The starting design is a 92-residue minibinder that lays its second helix across the signal recognition particle 19 kDa protein of Halobacterium salinarum. All structures here are predictions, and every effect on binding is computed from them, not measured.

Target sequence: MVENVIWPAYFDAALSRRDGRRVPMELAVEEPSIDEIATAVQQVGYDAVVERDVAYPRRHWDAAGRVLVKDADDAKNTLVQAVAAYVGALRD

Starting design: HPYYNANGRPLTPAERDVLRKIKAAVIIAKTILRRGDKFPPDSRRLDVEQFARDLEEFRAMLASVDASDPALDELADGMDELAALIAKRRAQ

Structure prediction before any mutation:
Amino acid sequence: MVENVIWPAYFDAALSRRDGRRVPMELAVEEPSIDEIATAVQQVGYDAVVERDVAYPRRHWDAAGRVLVKDADDAKNTLVQAVAAYVGALRD
Amino acid sequence: HPYYNANGRPLTPAERDVLRKIKAAVIIAKTILRRGDKFPPDSRRLDVEQFARDLEEFRAMLASVDASDPALDELADGMDELAALIAKRRAQ
């Protein structure tokens, strides 16, 4: 089983790509939450495991959590864009 | 980053927001259709005919922008991919 780790920083409109954002600004959101990301992962057809209180290495002071995506046979960038699109849609 | 219509006018914020929502909806729909076997039987997430109606609406909205911007070619390609996935699901 292949796992991909999804960090909230990937979607954060306040971060530069150097700081960890992985999506273009048009797909990014303010203050992404782990619960929105987990919902998005499940809603687009992946199994998700939430790990709370884990810090993104580049932001070790901020334990915003992460999502482990199970059975991820798509390329990571494809998965990340789908999650970003759904998180944006939840906020619309 | 502003987009431009065929006459060289920058798209308005409202027009850009519409394109962002279409892009997100297309990404989500393609991902769900590719992952269709991962959803429960009879899942309402796999409403293929709703995806088809949405796609026709998106094509009409994109055409009304009268855009020839190369960035919109990528969106059009994405919509063609969505059409192919819809056709595949209808054949099953």

In the middle of that helix, the binder's Ala24, Ile27, Ile28 and Thr31 cover a patch formed by target Val44, Ala82, Ala85 and Tyr86. At one end, binder Arg20 and Lys23 form salt bridges with target Asp92 and Glu26. At the other, binder Arg35 and Lys38 pair with target Asp73 and Asp71. Just past the helix, binder Phe39 rests on target Gln43, Val44 and Gly45, and binder Arg45 hydrogen-bonds to that glutamine.

## Trial 1: positions 21 and 39

The binder receives Lys21Tyr + Phe39Tyr. Lys21 only grazes target Asp92, while Phe39 lies against target Gln43, Val44 and Gly45. Computed binding goes down sharply, and no reliable pose emerges. The added hydroxyl may be hard to accommodate against the target, though either tyrosine could be responsible. The starting design remains the current lead.

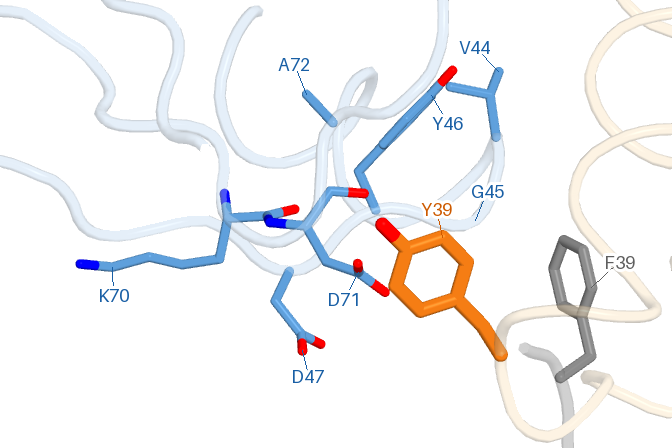
Phe39Tyr overlaid on the earlier pose near target Val44, Gly45 and Tyr46, with the old side chain gray, the new one orange and target residues blue. In every panel, a dashed line is a polar contact in that particular model; the discussion ignores those that don't recur across predictions.

## Trial 2: positions 56 and 88

Glu56Pro + Lys88Leu alters the third and fourth helices, where neither residue has a lasting contact with the target. The pair is computed to be favorable, and this variant becomes the current lead.

The new residues also stay off the target, but contacts shift elsewhere. Binder Arg34 gains a salt bridge to target Asp74, and Arg35 a hydrogen bond to the backbone of target Val44. Binder Thr31, Lys38 and Arg45 lose their links to target Ala82, Asp71 and Gln43, respectively. The benefit may come indirectly, through how the binder's helices settle.

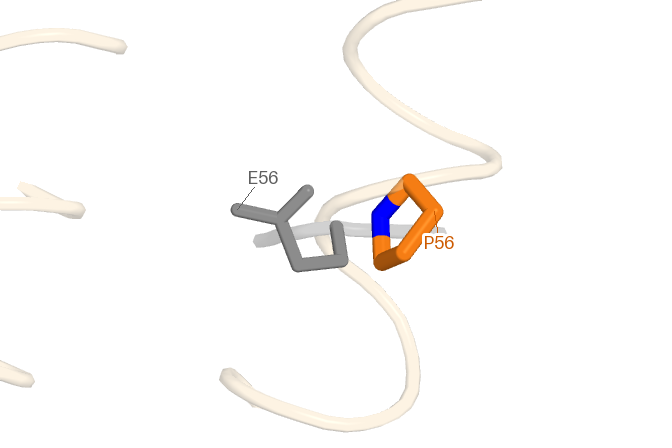
Glu56Pro, with the old binder overlaid on the new pose and no target residue close enough to draw.

## Trial 3: positions 23, 28 and 39

In Lys23Phe + Ile28Leu + Phe39Ile, the outgoing lysine pairs with target Glu26, and Ile28 touches target Ala85 and Tyr86. Phe39 now only brushes target Gln43, Val44 and Tyr86. Computed binding is essentially unchanged, so the current lead stays.

Phe23 lies against target Glu26 and Leu27, Leu28 keeps target Tyr86, and Ile39 touches target Val44. Binder Arg20 loses its salt bridge, while Thr31 regains target Ala82. New nonpolar contact plausibly offsets the lost charge pairs.

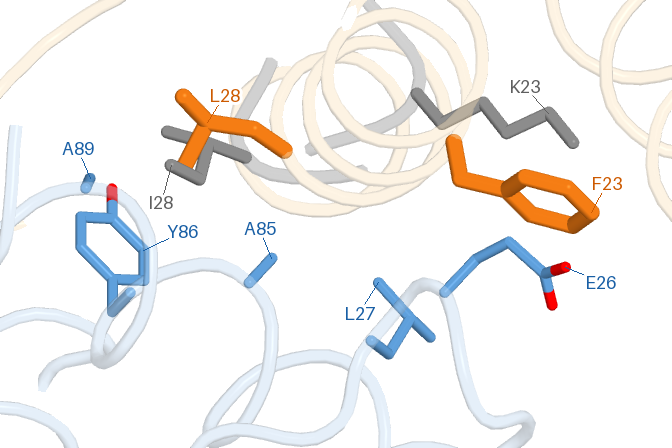
Ile28Leu and Lys23Phe with target Glu26, Leu27, Ala85 and Tyr86.

## Trial 4: positions 27, 38 and 43

Next comes Ile27Met + Lys38Gly + Ser43Tyr. Ile27 sits on target Leu27, Ala82 and Ala85, Lys38 currently pairs with target Asp73, and Ser43 skims target Gln43. The variant scores far below the current lead and has no dependable placement. Glycine removes a salt bridge and tends to loosen a helix, while methionine may fill the patch less snugly than isoleucine.

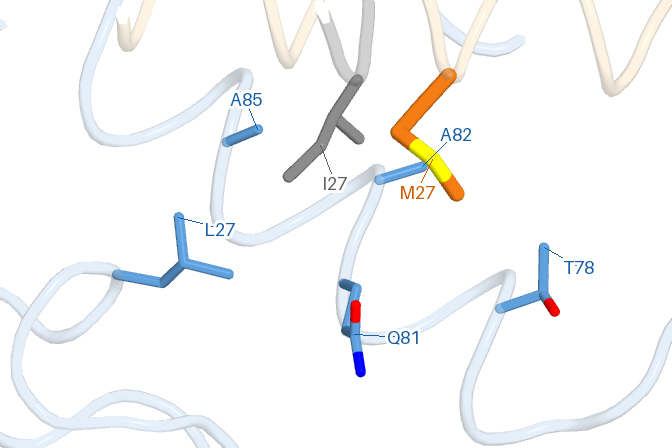
Ile27Met beside target Leu27, Ala82 and Ala85.

## Trial 5: positions 34, 42 and 46

Arg34Met + Asp42Phe + Leu46Gln replaces an arginine paired with target Asp74, an aspartate with no regular partner, and a leucine touching target Tyr86, Ala89 and Leu90. The set is expected to hurt badly, and the binder's position becomes uncertain. Losing a charge pair while putting a polar amide against nonpolar side chains could account for this.

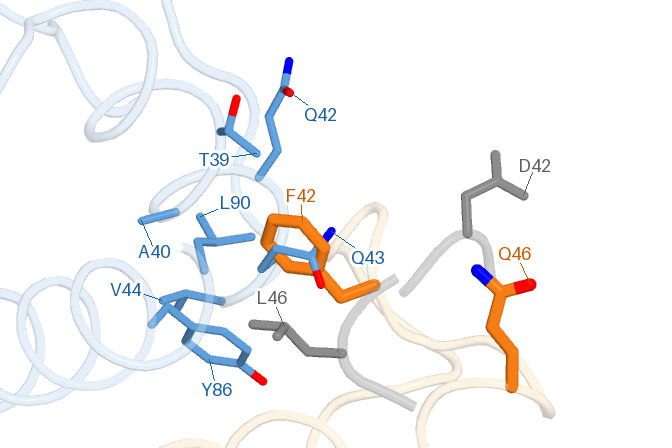
Leu46Gln and Asp42Phe overlaid on the earlier pose near target Gln43, Tyr86 and Leu90.

## Trial 6: positions 24, 27 and 34

Ala24Gly + Ile27Leu + Arg34Ser changes the second helix. Ala24 touches target Ala85, Ile27 covers target Leu27, Ala82 and Ala85, and Arg34 reaches target Asp74. Computed binding drops steeply, with no convincing pose. Glycine lacks alanine's methyl group, leucine branches differently from isoleucine, and serine cannot form the salt bridge; any of these may contribute.

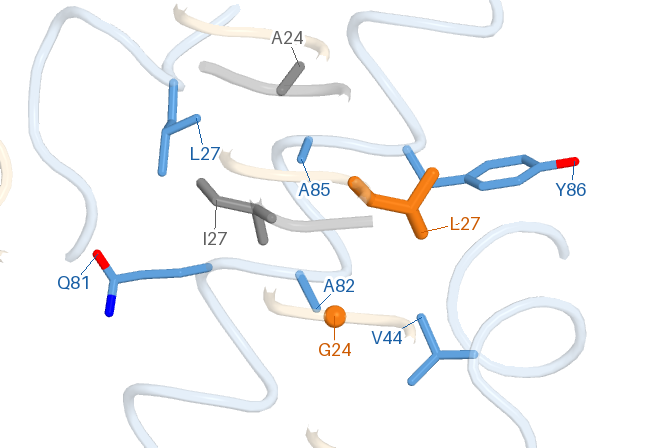
Ile27Leu and Ala24Gly with target Leu27, Ala82 and Ala85.

## Trial 7: positions 4, 17 and 47

Tyr4Arg + Asp17Glu + Asp47Lys changes residues in the first three helices, none in steady contact with the target. The variant scores above the current lead and replaces it.

Arg4 and Lys47 make no regular contact, and Glu17 comes near the like-charged target Asp92. Binder Thr31, Ile32 and Lys38 gain packing on target Ala82, Val44 and Gly45, respectively, while Arg35 gives up its contacts with target Val44 and a hydrogen bond to target Tyr46. The added positive charge may suit this acidic target, but no substitution can be credited alone.

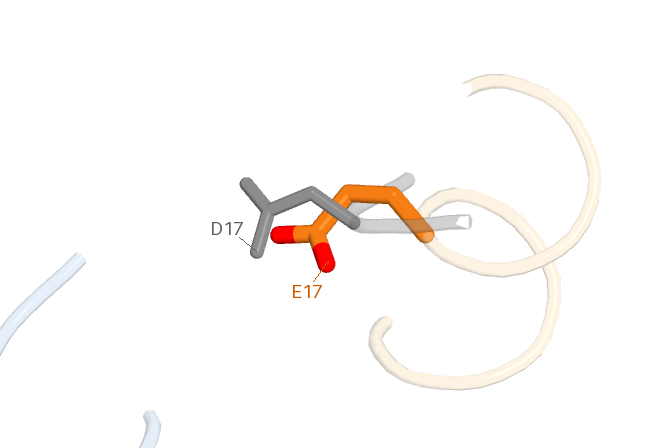
Asp17Glu, with no target residue close enough to draw.

## Trial 8: positions 3 and 39

Tyr3His + Phe39Leu pairs a site that makes no steady target contact with the ring resting on target Val44 and Gly45. The combination is computed to be strongly unfavorable.

Neither His3 nor Leu39 engages the target, and binder Lys38 slips off target Gly45. Leucine apparently misses the surface that phenylalanine reaches. Isoleucine did touch it in trial 3, on an earlier lead, so shape and context may matter more than aromaticity.

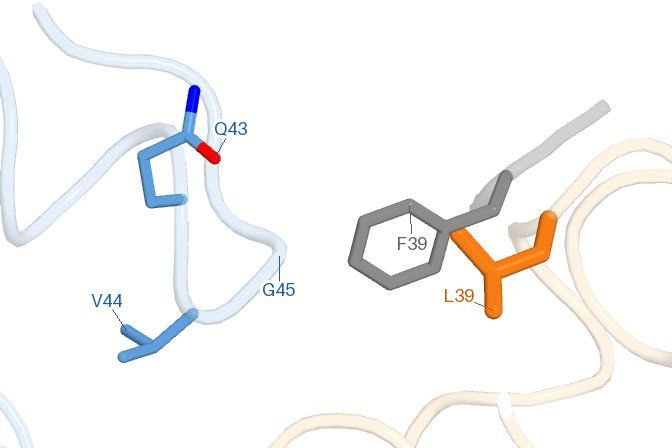
Phe39Leu beside target Gln43, Val44 and Gly45.

## Trial 9: positions 35 and 39

The substitutions are Arg35Gln + Phe39Leu. Arg35 hydrogen-bonds to the backbone of target Gly45, lies on that glycine and Tyr46, and pairs with target Asp71 and Asp73. Phe39 covers target Val44 and Gly45. Computed binding goes down heavily, and no trustworthy pose remains. Glutamine can donate hydrogen bonds but lacks arginine's reach and charge, probably compounding any loss at position 39.

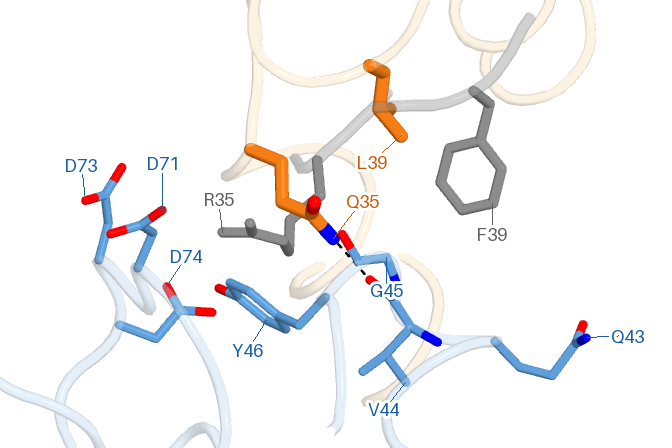
Arg35Gln and Phe39Leu with target Val44, Gly45, Tyr46, Asp71 and Asp73.

## Trial 10: positions 27, 34 and 38

Ile27Met + Arg34Thr + Lys38Phe alters the isoleucine on target Ala82 and Ala85, the arginine paired with target Asp74, and the lysine touching target Gly45 and Asp71. The result scores well below the current lead, without a settled pose. Stripping positive charge from beside the target's acidic loop is a likely cause, although Met27 may share the blame.

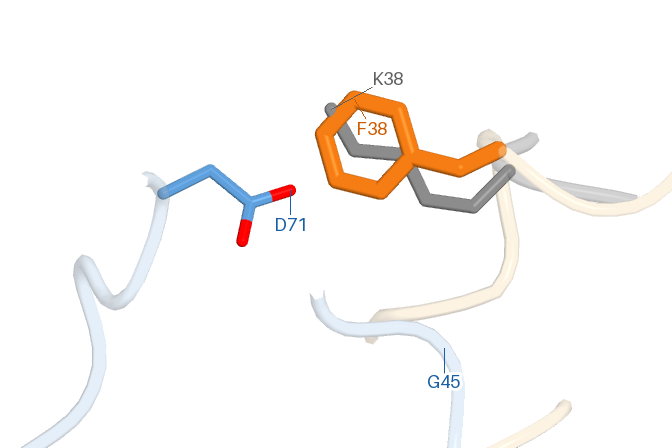
Lys38Phe overlaid on the earlier pose near target Gly45 and Asp71.

## Trial 11: positions 24 and 35

Ala24Ile + Arg35Gln enlarges the residue facing target Ala85 and replaces the arginine spanning target Gly45, Tyr46, Asp71 and Asp73. Together they are expected to hurt considerably, and the complex cannot be modelled with confidence. Isoleucine may hold the helix away from the target just as glutamine gives up the salt bridges.

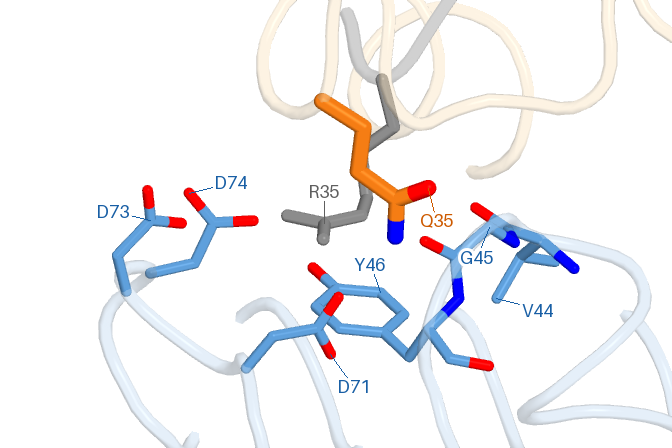
Arg35Gln overlaid on the earlier pose near target Gly45, Tyr46, Asp71 and Asp73.

## Trial 12: positions 3 and 35

In Tyr3Lys + Arg35Trp, the tyrosine has no steady target partner, whereas the arginine engages target Gly45, Tyr46, Asp71 and Asp73. The pair is computed to be highly unfavorable, leaving the pose unresolved. Tryptophan is large but neutral, which suggests that bulk cannot stand in for charge here, though Lys3 is not tested separately.

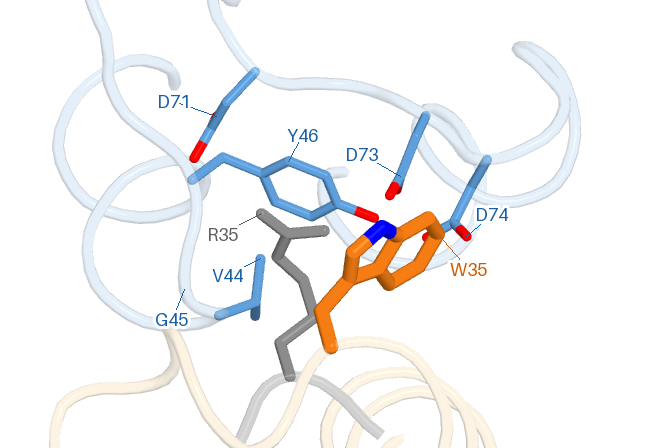
Arg35Trp overlaid on the earlier pose beside target Tyr46, Asp71 and Asp73.

## Trial 13: positions 27 and 32

Ile27Glu + Ile32Val changes the isoleucines that touch target Ala82 and Ala85, and target Val44, respectively. Computed binding falls a long way, and no credible pose appears. Glutamate would bury a charge against alanines that cannot compensate for it, probably a greater cost than shortening residue 32.

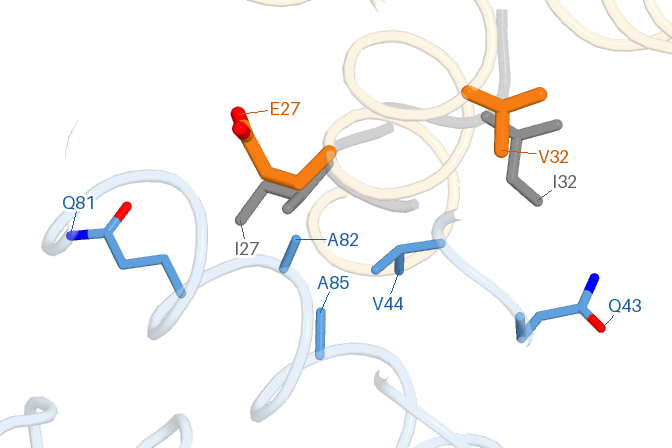
Ile27Glu and Ile32Val with target Val44, Ala82 and Ala85.

## Trial 14: positions 23, 24 and 39

Lys23Leu + Ala24Ser + Phe39Leu replaces the binder's partners for target Glu26, for Ala85, and for Val44 and Gly45. This variant scores far below the current lead.

Leu23 trades the salt bridge for contact with target Leu27, and Ser24 still touches target Ala85. Leu39 again finds no lasting partner, and binder Arg35 and Lys38 both lose their packing on target Gly45. The resemblance to trial 8 points to Leu39, since losing Lys23 was tolerated in trial 3.

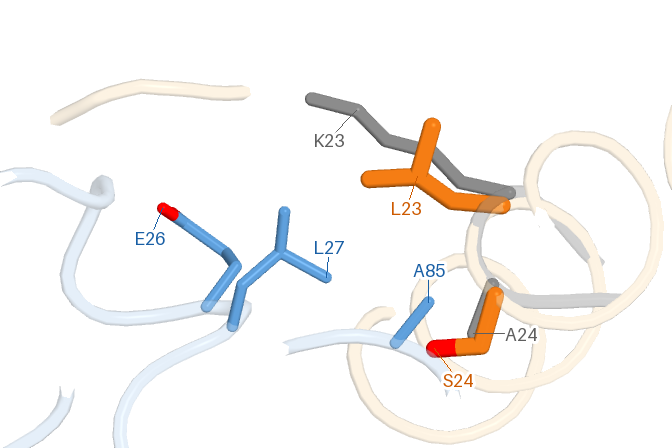
Ala24Ser and Lys23Leu with target Glu26, Leu27 and Ala85.

## Trial 15: positions 35, 38 and 39

Arg35Met + Lys38Glu + Phe39Met changes neighbors that all touch target Gly45. The arginine and lysine also pair with target Asp71, and the arginine with Asp73. The set is expected to hurt severely, and it yields no reliable pose. Met35 cannot form salt bridges, and Glu38 would likely repel the target's aspartates.

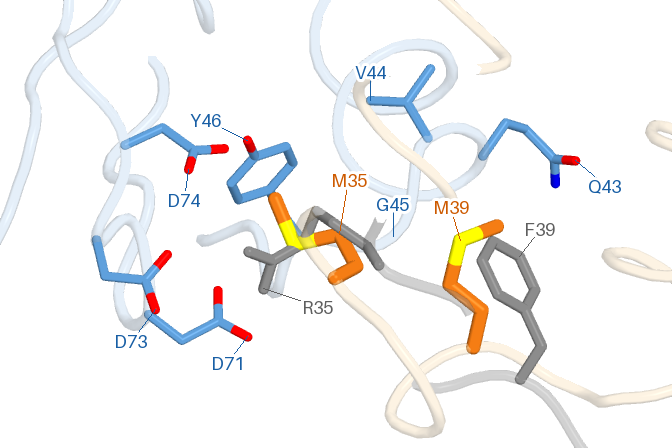
Arg35Met and Phe39Met overlaid on the earlier pose near target Val44, Gly45, Asp71 and Asp73.

## Trial 16: positions 24 and 39

With Ala24Tyr + Phe39Leu, the binder exchanges the methyl group against target Ala85 and the ring on target Val44 and Gly45. Computed binding goes down markedly, and the placement is uncertain. Leu39 still allowed a pose in trials 8 and 14, so tyrosine may add a clash where the helices approach closely.

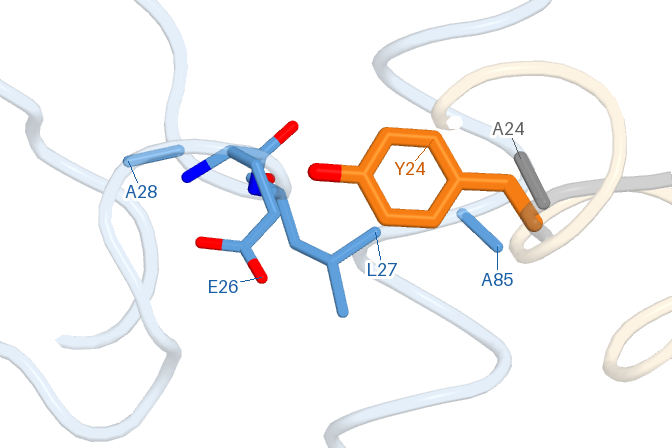
Ala24Tyr overlaid on the earlier pose near target Glu26, Leu27 and Ala85.

## Trial 17: positions 36 and 61

Gly36Tyr + Met61Tyr alters the second and third helices at sites with no steady target contact. Computed binding goes up, and the variant becomes the current lead. Neither tyrosine engages the target, and binder Ile32 loses its contact with target Val44, so the contacts do not explain the gain. Replacing a helical glycine may steady the fold.

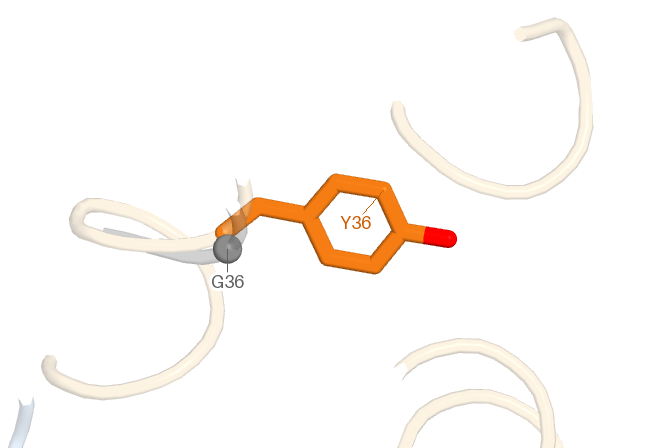
Gly36Tyr, with no target residue close enough to draw.

## The final design and its target

The best design carries Tyr4Arg + Asp17Glu + Gly36Tyr + Asp47Lys + Glu56Pro + Met61Tyr + Lys88Leu. Its predicted interface is confident, and its computed binding is far above the starting design's.

Final design: HPYRNANGRPLTPAEREVLRKIKAAVIIAKTILRRYDKFPPDSRRLKVEQFARDLPEFRAYLASVDASDPALDELADGMDELAALIALRRAQ

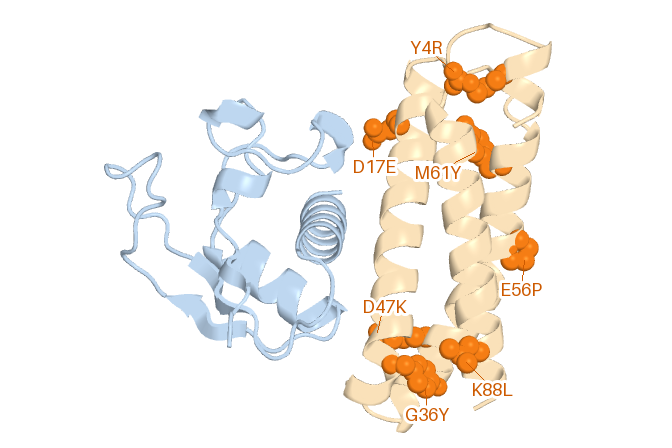
The final complex, with the target pale blue, the binder pale orange and side chains that differ from the start as orange spheres.

Every gain comes from substitutions outside the direct contacts, and because all trials combine substitutions, preferences at single positions remain inferences.

The predictions favor a helix with a nonpolar center: small Ala24 against target Ala85, Ile27 on target Ala82 and Ala85, an aliphatic residue at 28 on target Tyr86, and Thr31 on target Val44 and Ala82. Phe39 extends this surface over target Gln43, Val44 and Gly45.

They also favor positive charge at both ends. Binder Arg35 pairs with target Asp71 and hydrogen-bonds to the backbones of target Gly45 and Asp71, supported by Lys38. Binder Arg20 and Lys23 meet target Asp92 and Glu26, although those pairs appear more replaceable.

The predictions argue against bulk or glycine at binder position 24, charge at 27, leucine at 39, and neutral or acidic replacements for the basic residues facing the target's aspartate-rich loop.